Biochemist: The target is prefoldin subunit 2 from Pristionchus: MTDTKAADDQKAIVEHFQKLRDEQASVVSEISRVEEEIREFDRVLKLLNELDGDRTCHHLVSDSLVEMKVKEIVPFLTNNHNMLSQLKDSLNENLVVKGKELNAHKEKHNIRFITEKEAMAMRQQQLDVQGKK

The starting minibinder is: QARRRRASASREERRRRFREIIEALFIVGEALARFLRGSGGGSPDDLEILRALLKRFRQALRALREFIEEELEAQ

Folding the sequences together gives this model.
């Protein structure tokens, strides 16, 4: 009974640690995806600035962009870029919190892992003493 | 005259394509704004929603970039 409860407790500790690591990995993955989108927004904004840098955007916009107006597209894209930057910051804060949770869980249970390593070392030492064969 | 009609149809098609791209960006942008107001990526389910939104952003942004590049080359 006591040995089964201790083994169940140890399994729960390991499973919780793995869950925290999986959550951390998921946040890292989403940060990477947000950064990819920010880079794409930067590329598109650079192209739009090149259009704006030409003396007359009227020729280009009369065929394709004038009806949507550069004045509307740039603020719209800039707002979405800002929202993605805010999201990246929020995910980075979440990543810091997850790292602290992982470290706290590891520190709380570190003594149990050392005891297991000692038990393995003691078992090996007992086998050496029996070394008849 | 046939050349003028074909040129006018091509300009109209480009305007339609541009509107479609901008509408897609607007729809996804509104979805992102709602997402940020709700949770901002705090749960595993939220991260799946975010992943789908970012994929749609990438597709729409790529289409916009290609459209602008084509317009610049036509100059």
């Amino acid at each position: 009974m006591t040995d089964t409860k201790a083994a169940d407790d140890q399994k729960a500790i390991v499973e919780h640690f793995q869950k925290l690591r999986d959550e951390q990995a998921s946040v890292v993955s989403e940060i990477s995806r947000v950064e990819e989108e920010i880079r794409e927004f930067d590329r598109v904004l650079k192209l739009l600035n090149e259009l704006d840098g030409d003396r007359t955007c009227h020729h280009l916009v009369s065929d394709s962009l004038v009806e949507m107006k550069v004045k509307e597209i740039v603020p719209f894209l800039t707002n979405n870029h800002n929202m993605l930057s805010q999201l990246k910051d929020s995910l980075n804060e979440n990543l810091v919190v997850k790292g602290k949770e992982l470290n706290a869980h590891k520190e709380k249970h570190n003594i149990r892992f050392i005891t297991e390593k000692e038990a393995m070392a003691m078992r090996q030492q007992q086998l050496d003493v029996q070394g008849k064969k | 005259q046939a050349r003028r009609r074909r040129a006018s149809a091509s300009r109209e098609e480009r305007r339609r394509r541009f509107r479609e791209i901008i509408e897609a960006l607007f729809i996804v942008g509104e979805a992102l704004a709602r997402f940020l107001r709700g949770s901002g990526g705090g749960s595993p389910d939220d991260l799946e929603i975010l992943r789908a939104l970012l994929k749609r952003f990438r597709q729409a942004l790529r289409a916009l970039r290609e459209f602008i590049e084509e317009e610049l080359e036509a100059q």

Structural biologist: All structures and binding effects here are computed predictions, not measurements.

Biochemist: The first trial changes the binder by Leu50Tyr/Ile68Leu. Beneficial, detrimental or neutral?

Structural biologist: Detrimental, as predicted, so the start remains the current lead. Leu50 rests against target Leu87, whereas tyrosine finds no stable partner. Position 68 keeps target Leu48 but trades Leu51 for Leu47. The lost hydrophobic contact at 50 may matter, though either change could be responsible.

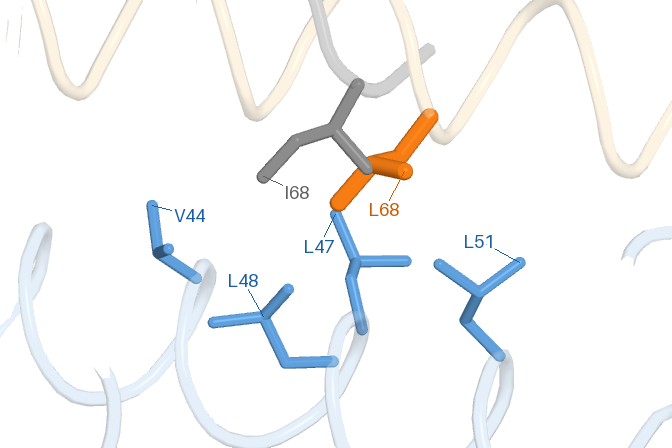
Ile68Leu beside target Val44, Leu47, Leu48 and Leu51, with the old side chain gray, the new one orange and target residues blue. The close-ups each come from a single predicted structure, whose polar contacts are dashed; the text follows the consensus of the predictions, so the two can differ.

Biochemist: Does Arg15Gly/Arg58Lys give a stronger binder, a weaker one or no change?

Structural biologist: A stronger predicted binder, which becomes the current lead. Position 15, in the first helix, only grazes the target before and after. In the second helix, Lys58 lies against target Glu37, giving up arginine's salt bridges to Glu36 and Glu37. Binder Leu36 and Arg65 gain contacts, but the cause of the improvement is unclear.

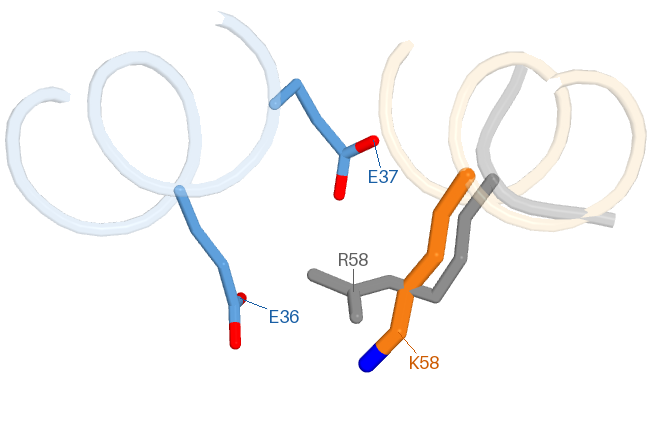
Arg58Lys with target Glu36 and Glu37.

Biochemist: How does Ile22Leu/Arg51Gln stack up against the current lead?

Structural biologist: Behind it in predicted binding. Position 22 shifts from target Met68 to Lys69 and Ile73. Gln51 touches target Arg33 without arginine's charge repulsion, but loses the salt bridge to Glu30, plausibly part of the cost.

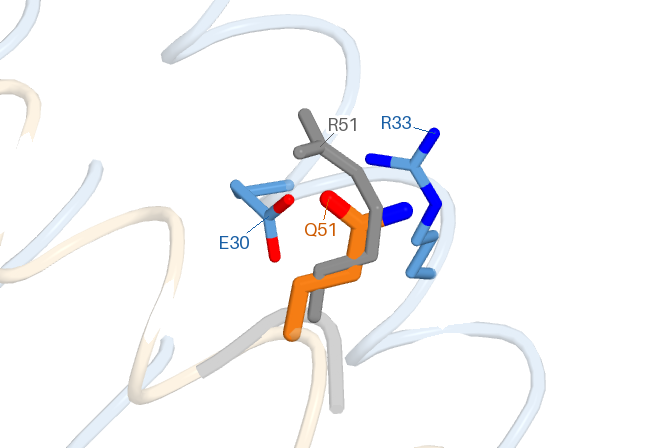
Arg51Gln with target Glu30 and Arg33.

Biochemist: Is binding stronger or weaker with Leu54Val/Glu69Arg?

Structural biologist: Neither; it is predicted about equal, so the current lead stays. Position 54 moves from target Val34 to Arg33, and position 69 loosens its contact with target Leu47. A smaller aliphatic residue seems tolerable at 54.

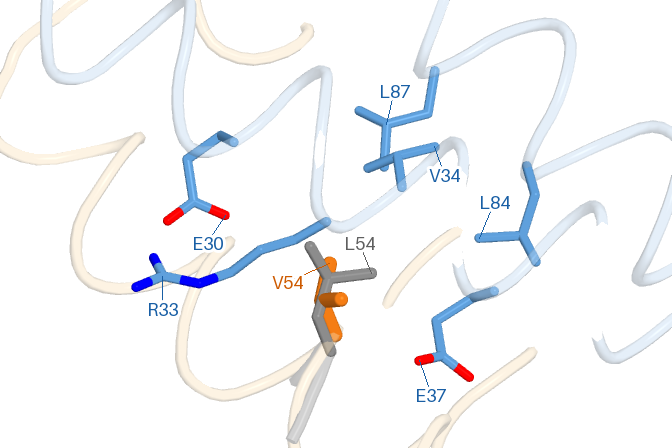
Leu54Val with target residues including Arg33, Val34 and Glu37.

Biochemist: Which label suits Leu36Gln/Glu71Phe?

Structural biologist: Detrimental, by prediction. Leu36 covers target Met83, Gln86 and Leu87, while glutamine keeps only Leu87. Phe71 adds target His59 and Asp63 to the existing Leu60 contact, but binder Gly40 loses its backbone hydrogen bond to target Ser90. A polar amide may suit the largely greasy patch at 36 poorly.

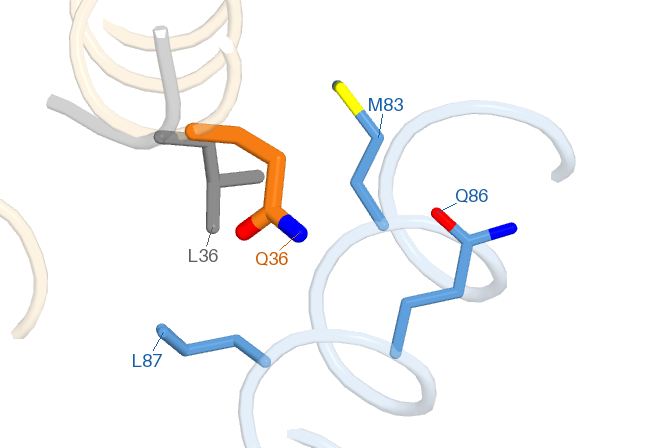
Leu36Gln with target Met83, Gln86 and Leu87.

Biochemist: Where would you sort Arg62Tyr/Leu64Phe?

Structural biologist: Among the much weaker predicted binders. Tyr62 forfeits salt bridges to target Glu37 and Glu40. Phe64 keeps target Val44 but exchanges Leu77 for Leu48 and Ile73, and contacts along the binder's first helix rearrange. Lost charge pairing and crowding by the ring are both plausible causes.

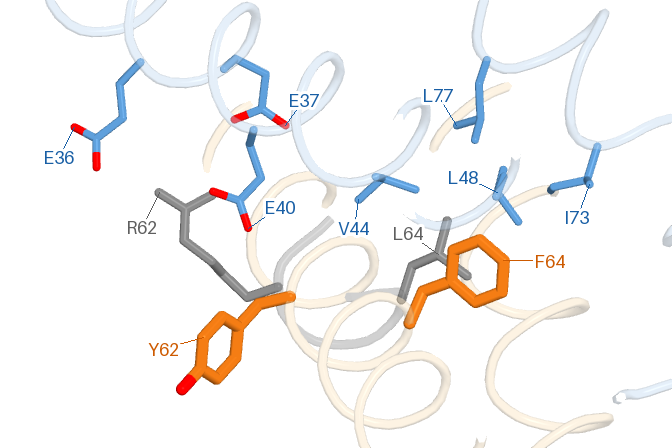
Arg62Tyr/Leu64Phe with target residues including Glu37, Glu40, Val44 and Leu77.

Biochemist: How does Leu32Glu/Leu64Ile compare with the current lead?

Structural biologist: Far behind in modelled binding. Leu32 nestles against target Met83 and Leu84, whereas glutamate merely brushes Asn80 and Leu84. Ile64 loses target Leu77 and hardly reaches Val44. Charge probably suits the first site badly, and leucine's shape may matter at the second.

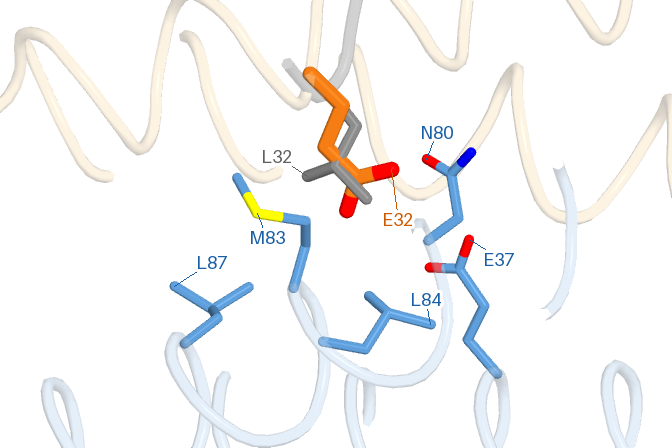
Leu32Glu with target residues including Asn80, Met83 and Leu84.

Biochemist: Stronger or weaker with Phe35Leu/Pro44Ala?

Structural biologist: About equal in the prediction, so neither change is kept. Position 35 largely withdraws from target Leu87, and position 44 lets go of target Glu23. Both contacts appear dispensable.

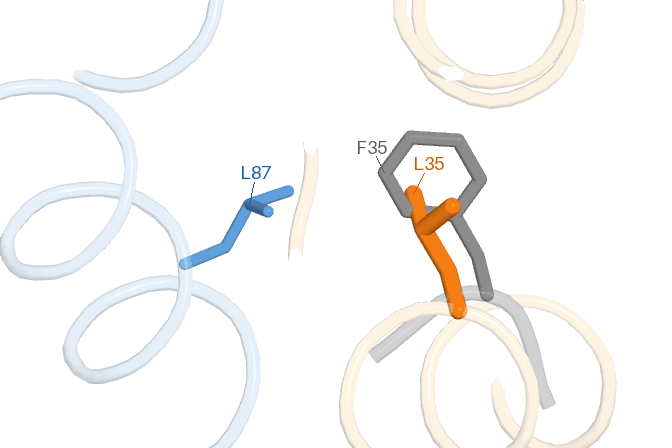
Phe35Leu with target Leu87.

Biochemist: Is Gly41Val/Leu50Ala beneficial, detrimental or neutral?

Structural biologist: Predicted beneficial, and it becomes the current lead. In the binder's loop, Val41 keeps glycine's backbone hydrogen bond to target Asn94, adds another to Ser90, and sets its side chain against Leu91 and Asn94. Ala50 mostly relinquishes leucine's contacts with target Glu30, Leu87 and Leu91. Valine may take over covering Leu91 as alanine makes room, but neither change is tested alone.

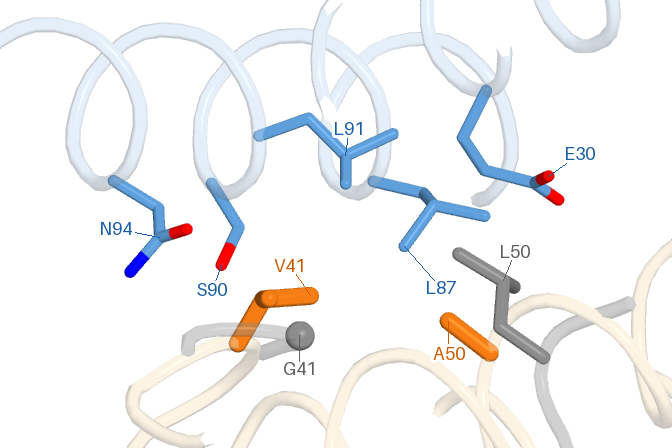
Gly41Val/Leu50Ala with target Glu30, Leu87, Ser90, Leu91 and Asn94.

Biochemist: Which bin does Leu36Phe/Leu54Tyr go in?

Structural biologist: Much weaker binder, by prediction. In the current lead, Leu36 meets target Gln86 and Leu87, and Leu54 meets target Arg33, Val34 and Glu37. The variant cannot be placed reliably on the target, so its contacts are unknown. The rings may be too bulky.

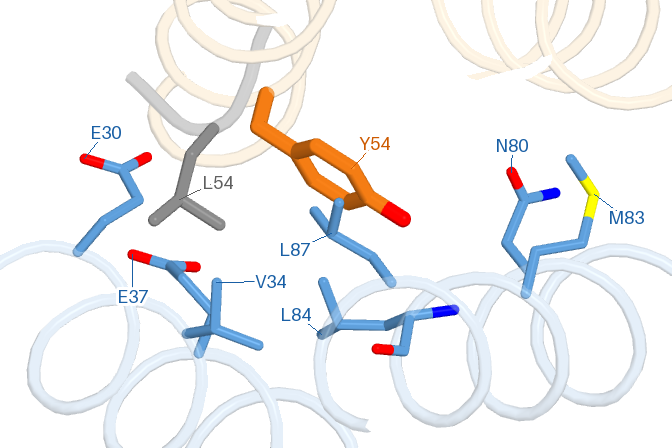
Leu54Tyr with target residues including Val34, Glu37 and Leu84.

Biochemist: How does Arg11Ala/Leu72Ile stack up?

Structural biologist: Roughly level in predicted binding, and it isn't adopted. Ala11 loses arginine's contact with target His59. Ile72 drops target Glu50 but keeps Leu47 and Leu51, which may be the contacts that matter there.

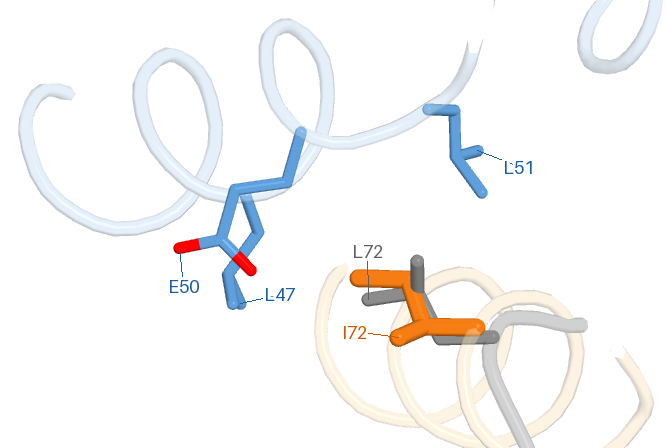
Leu72Ile with target Leu47, Glu50 and Leu51.

Biochemist: Would you call Arg11Glu/Leu61Ile stronger or weaker?

Structural biologist: Neither, as computed, so the current lead stands. Glu11 leaves target His59 and only skims Leu60, again suggesting that position 11 contributes little. Ile61 loses target Glu40 while preserving the hydrophobic contacts with Phe41 and Val44.

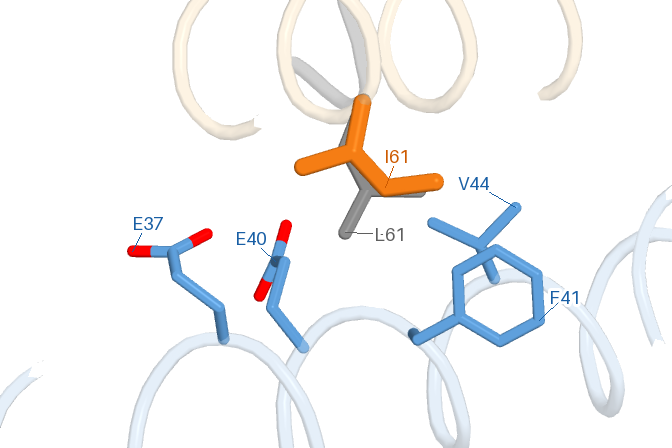
Leu61Ile with target Glu37, Glu40, Phe41 and Val44.

Biochemist: What label does Arg19Phe/Leu54Tyr get?

Structural biologist: Strongly detrimental in the prediction. Phe19 loses arginine's contact with target Val66. Tyr54 keeps target Arg33 and Glu37 but misses Val34. Valine at 54 is tolerated without that contact, so tyrosine's bulk is the likelier problem, though both tyrosine variants carry another change.

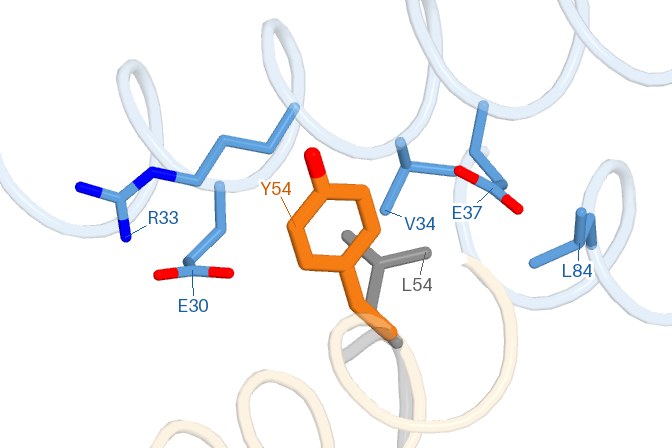
Leu54Tyr with target residues including Arg33, Val34 and Glu37.

Biochemist: Stronger, weaker or unchanged with Leu25Ala/Glu69Asn?

Structural biologist: Predicted much weaker. Ala25 still touches target Phe76, but offers less surface than leucine, and binder Ile22 loses that ring. Asn69 slackens the contact with target Leu47. Since Arg69 does likewise with little effect, I suspect the thinner cover over Phe76.

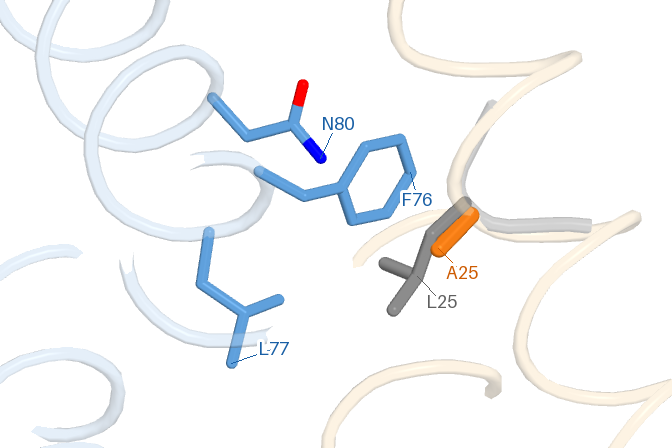
Leu25Ala with target Phe76, Leu77 and Asn80.

Biochemist: Where does Glu12Asp/Phe18Tyr stand against the current lead?

Structural biologist: Roughly level in modelled binding, so it isn't carried forward. Glu12 has no lasting target contact, and aspartate just grazes target Ser62. Either ring at 18 leans on target Ile73, so the hydroxyl seems to be accommodated.

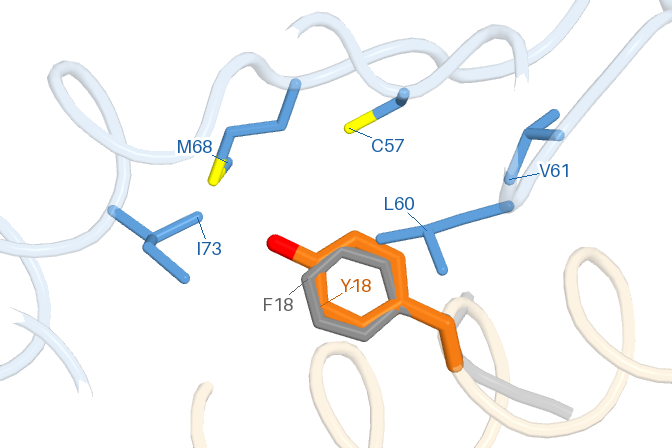
Phe18Tyr with target residues including Leu60, Met68 and Ile73.

Biochemist: Which word fits Leu32Tyr/Lys58Glu, stronger or weaker?

Structural biologist: Weaker, by a wide predicted margin. Tyr32 retains leucine's contacts with target Met83 and Leu87. Glu58 gains a salt bridge to target Arg33, but puts negative charge against Glu37, where lysine is complementary. Repulsion could explain the drop, as could tyrosine's size.

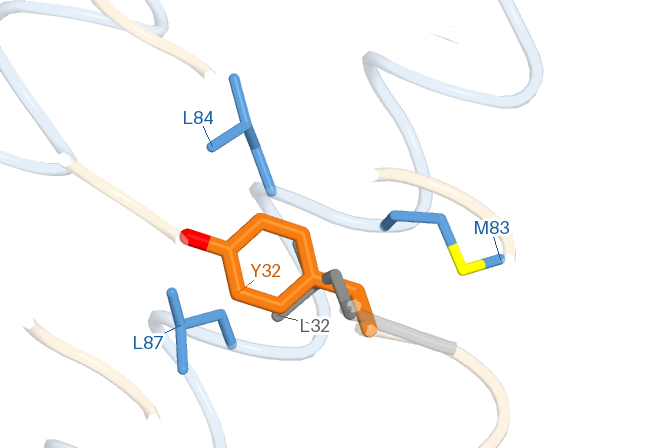
Leu32Tyr with target Met83, Leu84 and Leu87.

Biochemist: Which design is best overall?

Structural biologist: The one carrying Arg15Gly/Gly41Val/Leu50Ala/Arg58Lys, predicted to bind far better than the start, with a confidently modelled interface: QARRRRASASREERGRRFREIIEALFIVGEALARFLRGSGVGSPDDLEIARALLKRFKQALRALREFIEEELEAQ

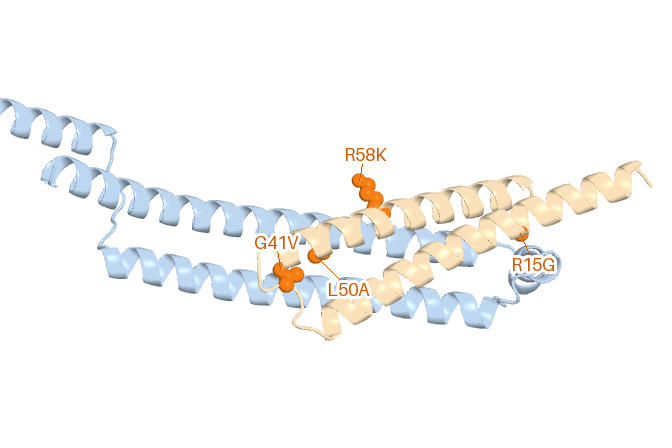
The final complex, with the target pale blue, the binder pale orange and side chains that differ from the start as orange spheres.

Biochemist: What does this target want from a binder?

Structural biologist: The predictions favor mostly aliphatic side chains along its hydrophobic helical surfaces. Binder Ile22, Leu25 and Phe26 cover target Phe76, while Leu32 and Leu36 cover the stretch from Met83 to Leu87. On the binder's second helix, Leu54, Leu61, Leu64, Ile68 and Leu72 follow the target from Val34 to Leu51. Valine is tolerated at 54, and isoleucine at 61 and 72. Binder loop residue Val41, paired with a small Ala50, reaches target Leu91 and hydrogen bonds through its backbone to Ser90 and Asn94.

They also favor positive side chains at binder 51, 58, 62 and 65, facing target Glu30, Glu37 and Glu40. They argue against aromatic rings at binder 32, 36, 50, 54 and 64, polar replacements at 32 and 36, isoleucine at 64, alanine at 25 and negative charge at 58. Every trial pairs its changes, so these single-position preferences remain inferences.